The target is xanthoxin dehydrogenase from Mesangiospermae.

Target sequence: MRVNARGVAVCVKQVARKMVELGTRGSIICNASASAGKASQNWTDYGMSKWAVLGLMRSASLQLGKHGIRVNSVSPAVVLTPFLAKYGILTAADVDTYIGPYTSLKGETLTAENVADAVAFLASDEAAFVTGVDLAVDGGMIAEPFDLSN

Starting binder: MSKKDEPEVQVIFNTEDDDDYIKITYSKNGKEVTYKLPLEELDQIEEVLEFLEETLEELEEEEE

Predicted complex (target, then binder):
């Protein structure tokens, strides 16, 4: 079964419902990739899936706040992963060549640790009043790294 | 604030890896228990949350 924006919505609702039933406070963080690109290679579906996840997150945060449950998302830019090998992107230098022109933070390459740190912050007590937001971990990305009109 | 005596659950949806799963971390007073639940087994979420809550309660007893 492939997960898409609608599948993420179902999962968040199921988890949240159980947390409320159990009286559990906490934090839900959505780091769902745009799975639309996984099967179809259609980056337009990626953009639509992201909007749906953000809408879900904001709606859930409003409904769950009374139960002490925060809901946020993380929107990372491209992280070097084995998936990128299919596009000839094998090293941090490759990522810099392909992605770097689209970010304002120069000379840096996004790492999995950067994303994990952002997730850890949103999960922590330091983010106790943070809910309903999307945290971009993208070096100030000013455009999408790929032209999706092709 | 109320971080000492109230449990917190952290759920991270991750669908970029080779397997689709959620990561559930149940924490209280600096103790954590983490479980990776495949999305195909999501119907077990209630049992997993109960297991994590029980495990955390055991950790609290050891500290107290």

Every structure and binding outcome here comes from a computed prediction, with nothing measured.

Q: The starting binder has no reliable pose, so its strand residue Phe13 and helix residue Glu60 have no known partners. Do Phe13Pro and Glu60Leu improve predicted affinity?

A: No, predicted affinity drops, and the starting design stays. The pose remains uncertain, so contacts can't explain the result, though proline generally disrupts strands.

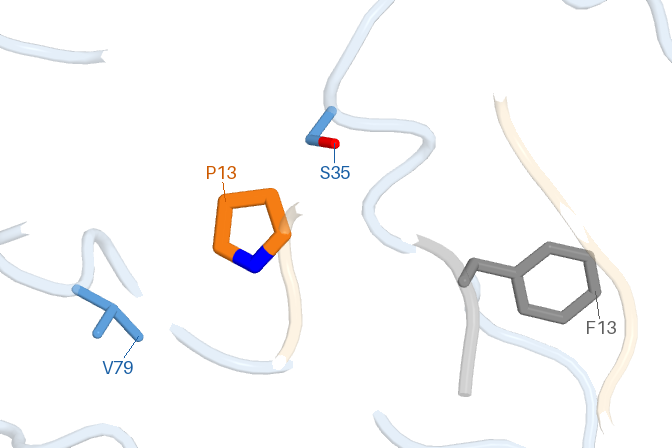
Phe13Pro near target Ser35 and Val79, with the old side chain gray, the new one orange and target residues blue. In every panel, a dashed line is a polar contact in that particular model; the text follows the consensus of the predictions, so the two can differ.

Q: Binder Leu42, in the helix, likewise has no established contacts. Is the binder predicted to bind better with Leu42Ser?

A: Yes, better, and this becomes the best design so far. A credible pose appears, with Ser42 against target Cys11. The smaller side chain may let the binder's helix settle against the target's.

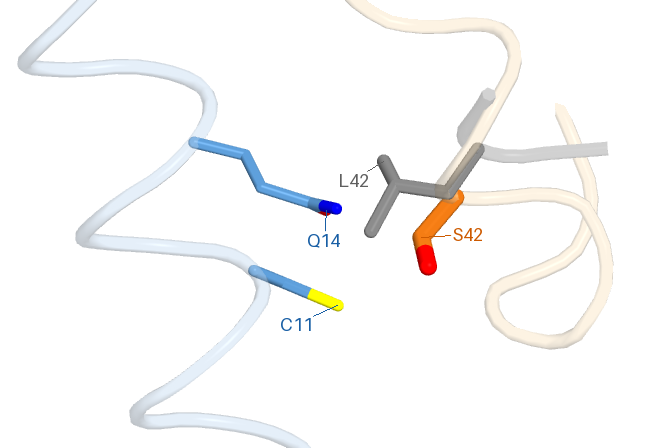
Leu42Ser beside target Cys11 and Gln14.

Q: Binder Val11 touches target Val15 and pairs its backbone with Ser27 and Ile29. Binder Glu16 hydrogen-bonds to target Asn31 and touches Ser33, while binder Glu46 forms a salt bridge with target Arg17 and touches Lys18. With Val11Met, Glu16Tyr and Glu46Asp, is predicted binding stronger or weaker?

A: Neither; about equal, so none is kept. Met11 adds target Cys11 and Ile28, and Tyr16 reaches target Pro76, Val79 and Val115. Asp46 holds its salt bridge but leaves target Lys18, and binder Phe13 loses target Val12 and Ile28. Gains and losses may cancel.

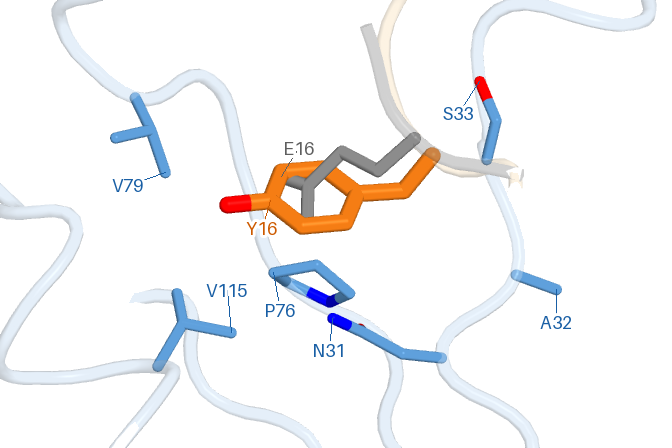
Glu16Tyr among target Asn31, Ser33, Pro76, Val79 and Val115.

Q: In the binder's loops, Glu6 forms a salt bridge with target Arg25, Glu16 meets target Asn31 and Ser33, and Asp17 touches target Thr81. Are Glu6Tyr, Glu16Leu and Asp17Asn a predicted gain or loss?

A: Seemingly neither; a wash, and they are dropped. Tyr6 merely leans on target Arg25 and Leu16 loses its hydrogen bond, but Asn17 bonds to target Thr81 and touches Phe83. A new salt bridge from binder Lys4 to target Asp125 may also compensate.

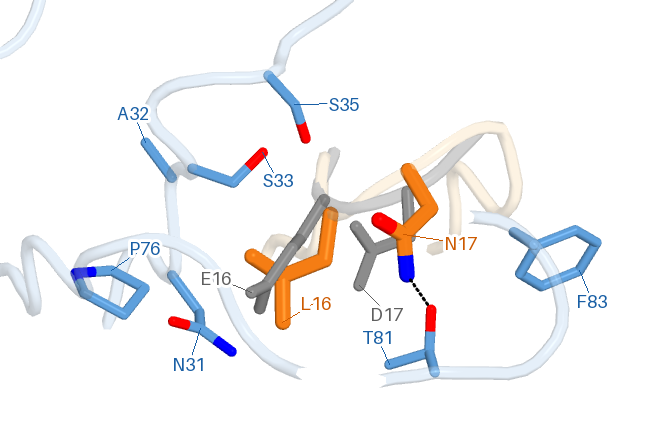
Glu16Leu and Asp17Asn near target Asn31, Ser33, Thr81 and Phe83.

Q: Binder Leu39, in a loop, rests on target Val3. Does Leu39Val improve predicted affinity?

A: No, it holds steady, and leucine stays. Valine still reaches target Val3, which apparently suffices, even though binder Ser42 slips off target Cys11.

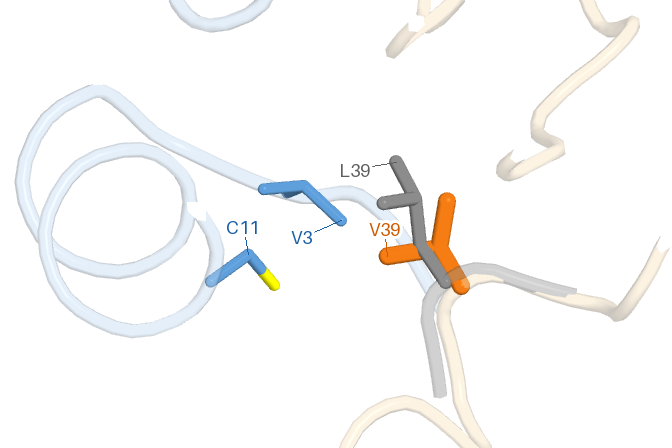
Leu39Val with target Val3 and Cys11.

Q: Binder Glu8, on the first strand, lies against target Arg25 and near the like-charged Asp125. Is modelled binding better with Glu8Leu?

A: No, about the same, so it isn't kept. Leucine touches target Arg25 and Gly26 and removes the repulsion. Perhaps losing an acid beside arginine offsets that relief.

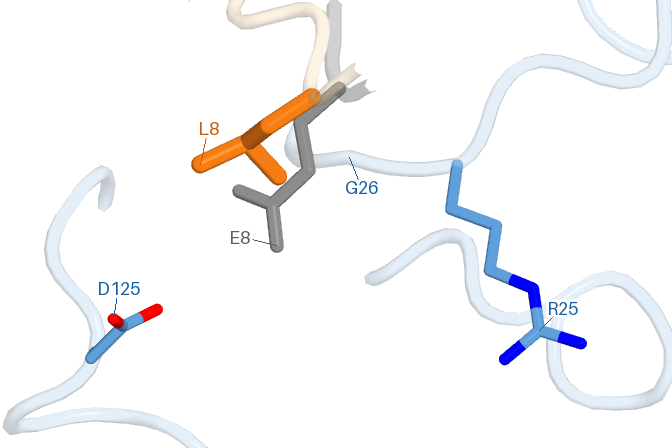
Glu8Leu beside target Arg25, Gly26 and Asp125.

Q: Binder Asp20, in a loop, only grazes target Arg2 and Val3. Is the Asp20Asn mutant's predicted binding stronger or weaker?

A: Neither; about equal, and aspartate stays. Asn20 makes no lasting contact, suggesting that the charge here contributes little.

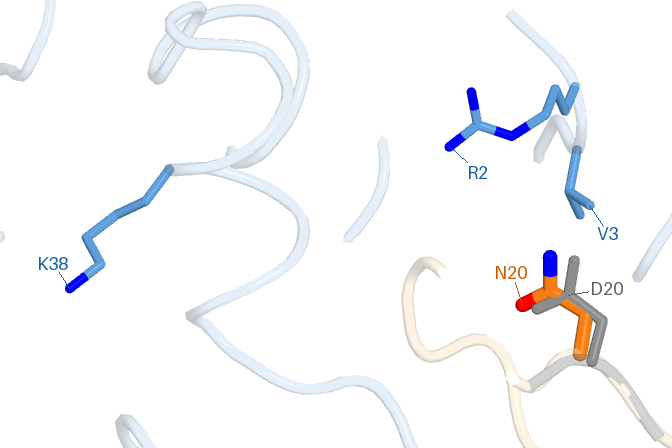
Asp20Asn near target Arg2, Val3 and Lys38.

Q: Binder Lys4 has no stable target contact, and binder Glu8 still sits between target Arg25 and Asp125. Are Lys4Tyr and Glu8Gln a predicted gain or loss?

A: Seemingly a wash, and both are dropped. Tyr4 finds no partner, while Gln8 hydrogen-bonds to target Arg25. As with leucine, removing the charge at position 8 brings no evident benefit.

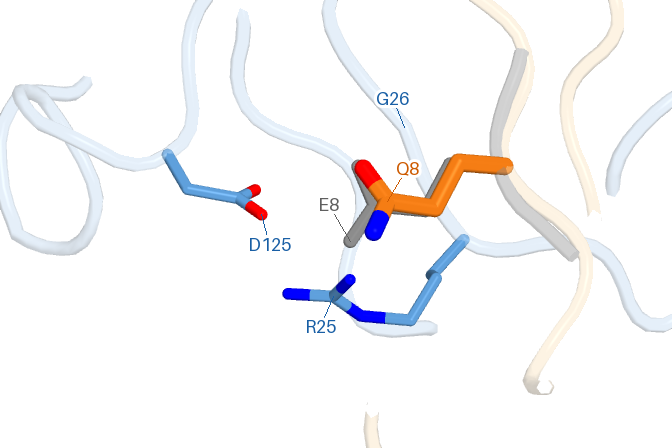
Glu8Gln with target Arg25, Gly26 and Asp125.

Q: Binder Gln10, on the first strand, touches target Ala123 and hydrogen-bonds to its backbone, while binder Leu39 rests on target Val3. Do Gln10Lys and Leu39Phe improve predicted affinity?

A: Yes, predicted affinity improves, and both join the best design so far. Lys10 preserves glutamine's contacts, Phe39 spans target Val3 and Cys11, and binder Glu16 gains a hydrogen bond to the backbone of target Ser33. The ring plausibly covers more hydrophobic surface, but neither substitution is tested alone.

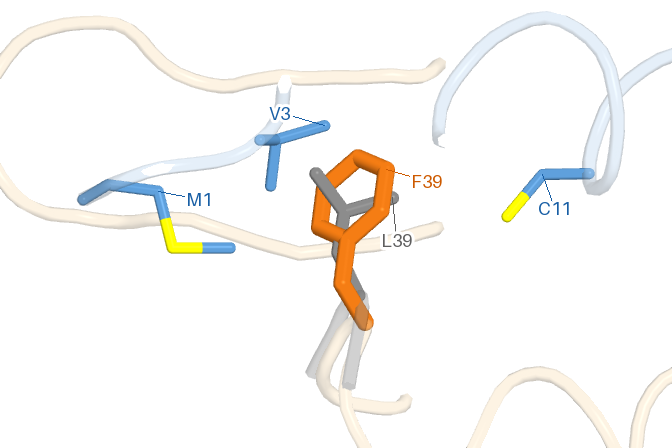
Leu39Phe with target Met1, Val3 and Cys11.

Q: Binder Val11 touches target Val15, and its backbone pairs with target Ser27 and Ile29. Is the binder predicted to bind better with Val11Gly?

A: No, far worse, and valine stays. The model can no longer place the binder reliably. Glycine removes the hydrophobic side chain and makes the backbone flexible, probably undermining the pairing between binder and target strands.

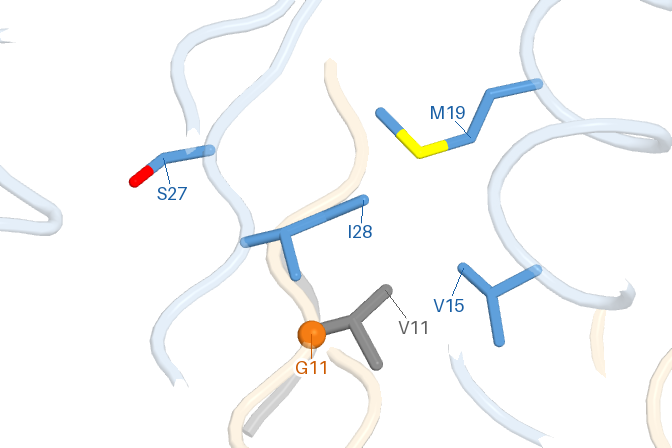
Val11Gly near target Val15, Met19, Ser27 and Ile28.

Q: Binder Glu8 now has a salt bridge to target Arg25, binder Val11 touches target Val15, and binder Thr15, just past the strand, bonds backbone to backbone with target Asn31. With Glu8Lys, Val11Glu and Thr15Leu, is predicted binding stronger or weaker?

A: Much weaker, and all are discarded. No dependable pose remains. A charge in Val11's hydrophobic setting is a likely culprit, although lysine beside target Arg25 or the bulkier Leu15 could contribute.

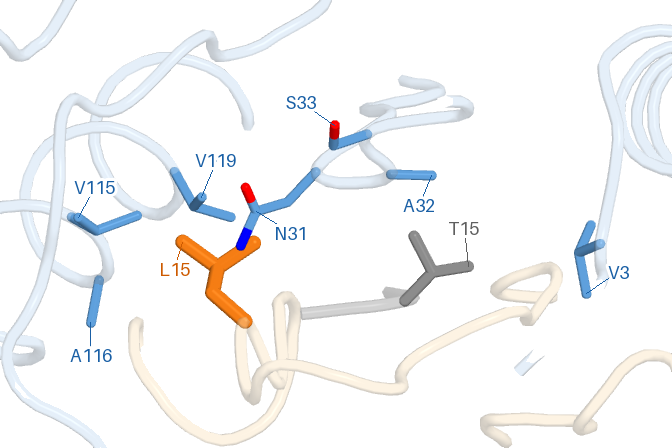
Thr15Leu overlaid on the earlier pose, near target Val3, Asn31, Ala32 and Ser33.

Q: Binder Lys4 has no steady partner, binder Asn14 ends the strand with a hydrogen bond to target Asn31, and binder Asp17 brushes target Thr81. Are Lys4Met, Asn14Asp and Asp17Ser a predicted gain or loss?

A: Seemingly a loss, so none is kept. Met4 stays free, Asp14 retains the hydrogen bond, and Ser17 pairs with the backbone of target Ser33. However, binder Glu16 loses its bond there, and binder Phe39 trades target Val3 and Cys11 for Asn4. That lost hydrophobic contact may outweigh the gains.

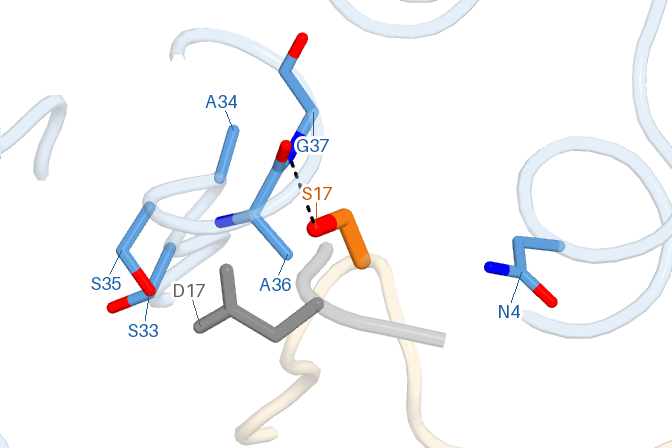
Asp17Ser beside target Ser33, Ala34 and Ser35.

Q: Binder Leu49, in the helix, lies against target Lys18. Does Leu49Glu improve predicted affinity?

A: No, predicted affinity drops, and leucine stays. Glu49 touches the lysine without forming a salt bridge, and binder Glu46 loses contact with it. This spot seems to prefer a nonpolar partner for lysine's hydrocarbon stem.

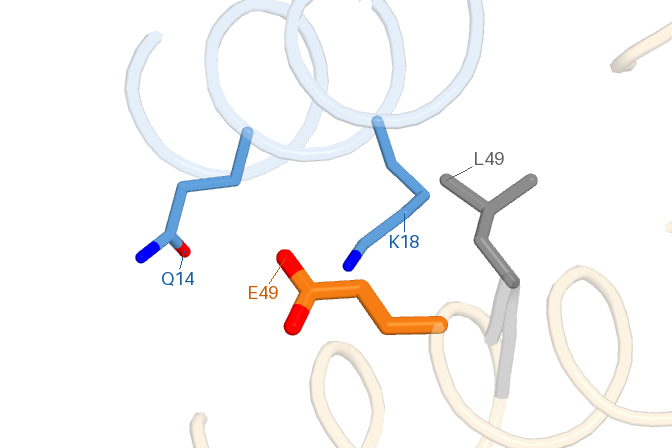
Leu49Glu near target Gln14 and Lys18.

Q: Binder Phe13 sits among target Cys11, Val12, Val15, Ile28 and Cys30, with its backbone paired to Ile29 and Asn31. Is modelled binding better with Phe13Ile?

A: Yes, better, making this the best design so far. Ile13 gives up target Val15 and Ile28 but keeps the rest. Binder Val11 now reaches target Ile28, and binder Phe39 reaches target Gly7. Isoleucine suits strands, and its smaller size probably lets its neighbours fit more closely.

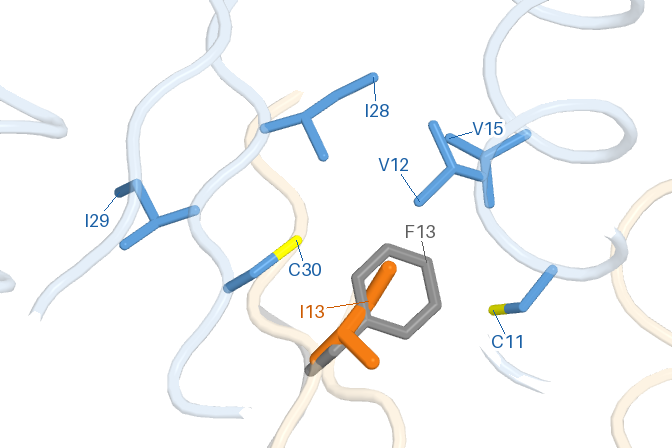
Phe13Ile among target Cys11, Val12, Val15, Ile28 and Cys30.

Q: Binder Asn14 hydrogen-bonds to target Asn31, and binder Phe39 covers target Val3, Gly7 and Cys11. With Asn14Ile and Phe39His, is predicted binding stronger or weaker?

A: Much weaker, and both are dropped. The pose becomes uncertain. Isoleucine's side chain cannot hydrogen-bond, and histidine brings polarity to a hydrophobic patch, so either could be responsible.

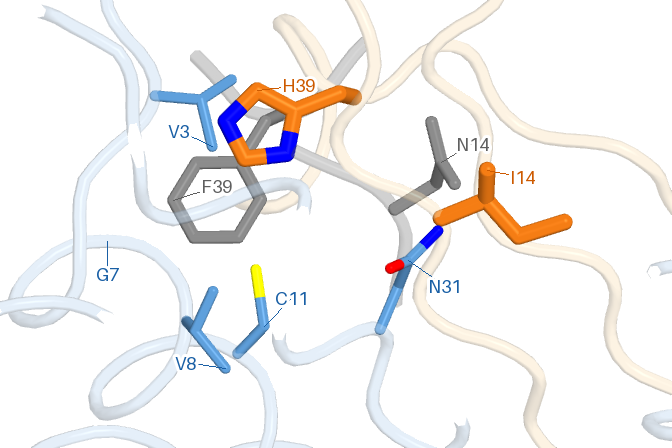
Phe39His and Asn14Ile with target Val3, Gly7, Cys11 and Asn31.

Q: Binder Val11 touches target Val15 and Ile28. Binder Thr15 and Asp20 both touch target Val3, and Thr15 also pairs with the backbone of target Asn31. Are Val11Tyr, Thr15Val and Asp20Phe a predicted gain or loss?

A: Seemingly a large loss, so none is kept. Tyr11 trades target Ile28 for Met19, which binder Val9 loses. Binder Val15 lacks the backbone bond, Phe20 stays on target Val3, and binder Glu50 loses its salt bridge to target Lys18. Tyrosine may crowd the interface, though its effect isn't isolated.

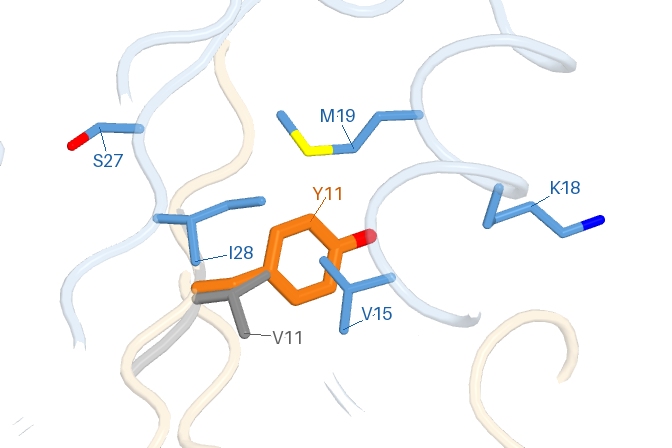
Val11Tyr among target Val15, Lys18, Met19 and Ile28.

Q: Binder Glu16 rests against target Asn31. Does Glu16Ala improve predicted affinity?

A: No, it is steady, and glutamate stays. Alanine touches target Ser33 instead. Together with the tyrosine and leucine mutants, this suggests a tolerant loop position.

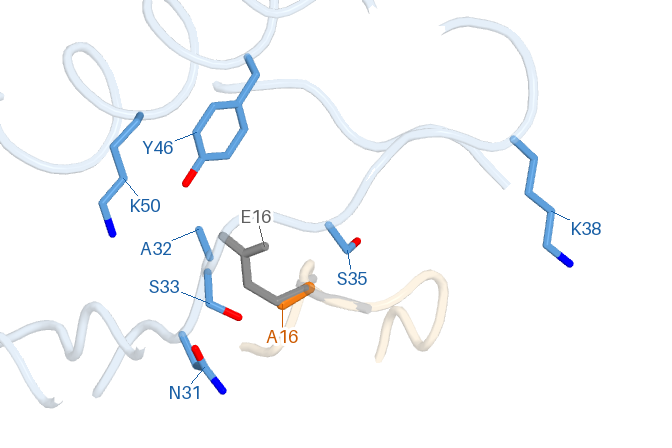
Glu16Ala near target Asn31, Ala32 and Ser33.

Q: Along the binder's helix, Ile45 touches target Val15, Leu49 touches target Lys18, and Glu53 skims target Leu22. Is the binder predicted to bind better with Ile45Val, Leu49Met and Glu53Lys?

A: Yes, better, and all are kept. Val45 adds target Gln14, Met49 adds target Val15, and Lys53 settles on target Leu22. Binder Glu50 also moves away from the like-charged target Glu21. The helices probably fit together better, though no single substitution can take the credit.

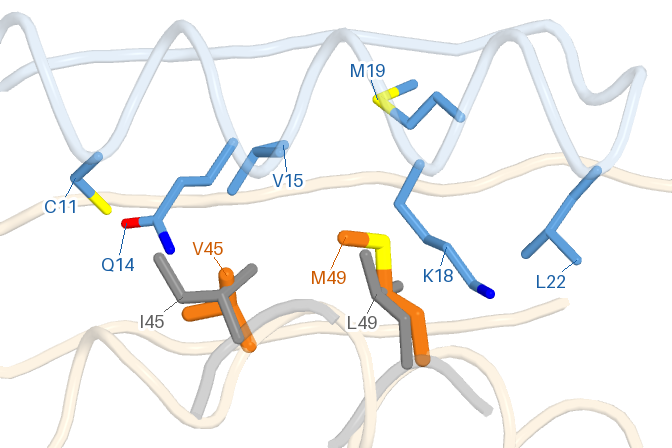
Leu49Met and Ile45Val facing target Gln14, Val15, Lys18 and Leu22.

That mutant is the best design overall, with a confidently modelled interface and far better predicted binding than the start. It carries Gln10Lys, Phe13Ile, Leu39Phe, Leu42Ser, Ile45Val, Leu49Met and Glu53Lys.

Final binder: MSKKDEPEVKVIINTEDDDDYIKITYSKNGKEVTYKLPFEESDQVEEVMEFLKETLEELEEEEE

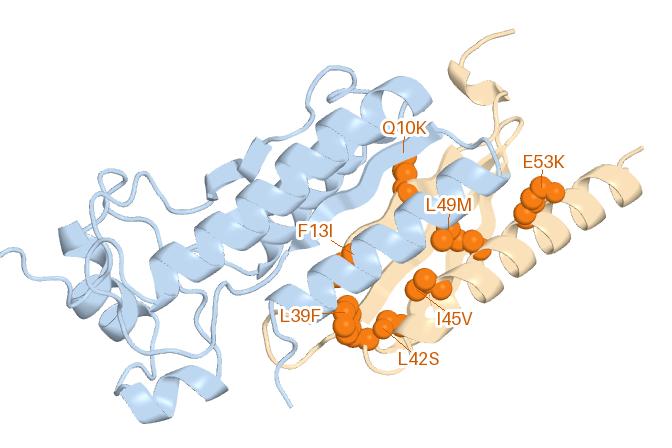
The final complex, with the target pale blue, the binder pale orange and changed side chains as orange spheres.

The predictions favor a binder that lays a strand alongside the target's, from Arg25 to Asn31, pairing through the backbones of binder positions 7, 9, 11, 13 and 15. Medium-sized hydrophobic side chains suit this strand: Val9 against target Met19, Val11 against target Val15, and Ile13 against target Cys11, Val12 and Cys30. Position 11 appears to tolerate methionine, but glycine is very costly, as are the mutants containing glutamate or tyrosine there. Proline at 13 is best avoided, and keeping Asn14's hydrogen bond to target Asn31 looks prudent.

Beyond the strand, the predictions favor a hydrophobic residue at binder position 39, with phenylalanine covering target Val3, Gly7 and Cys11, and serine over leucine at 42. The binder's helix does best with nonpolar side chains at 45 and 49 against target Val15, and with Lys53 reaching target Leu22. Acids fit at 46 and 50, where they form salt bridges with target Arg17 and Lys18, but glutamate at 49 lowers predicted binding. Binder positions 8 and 16 look more forgiving, and extra contacts there bring no clear predicted gain.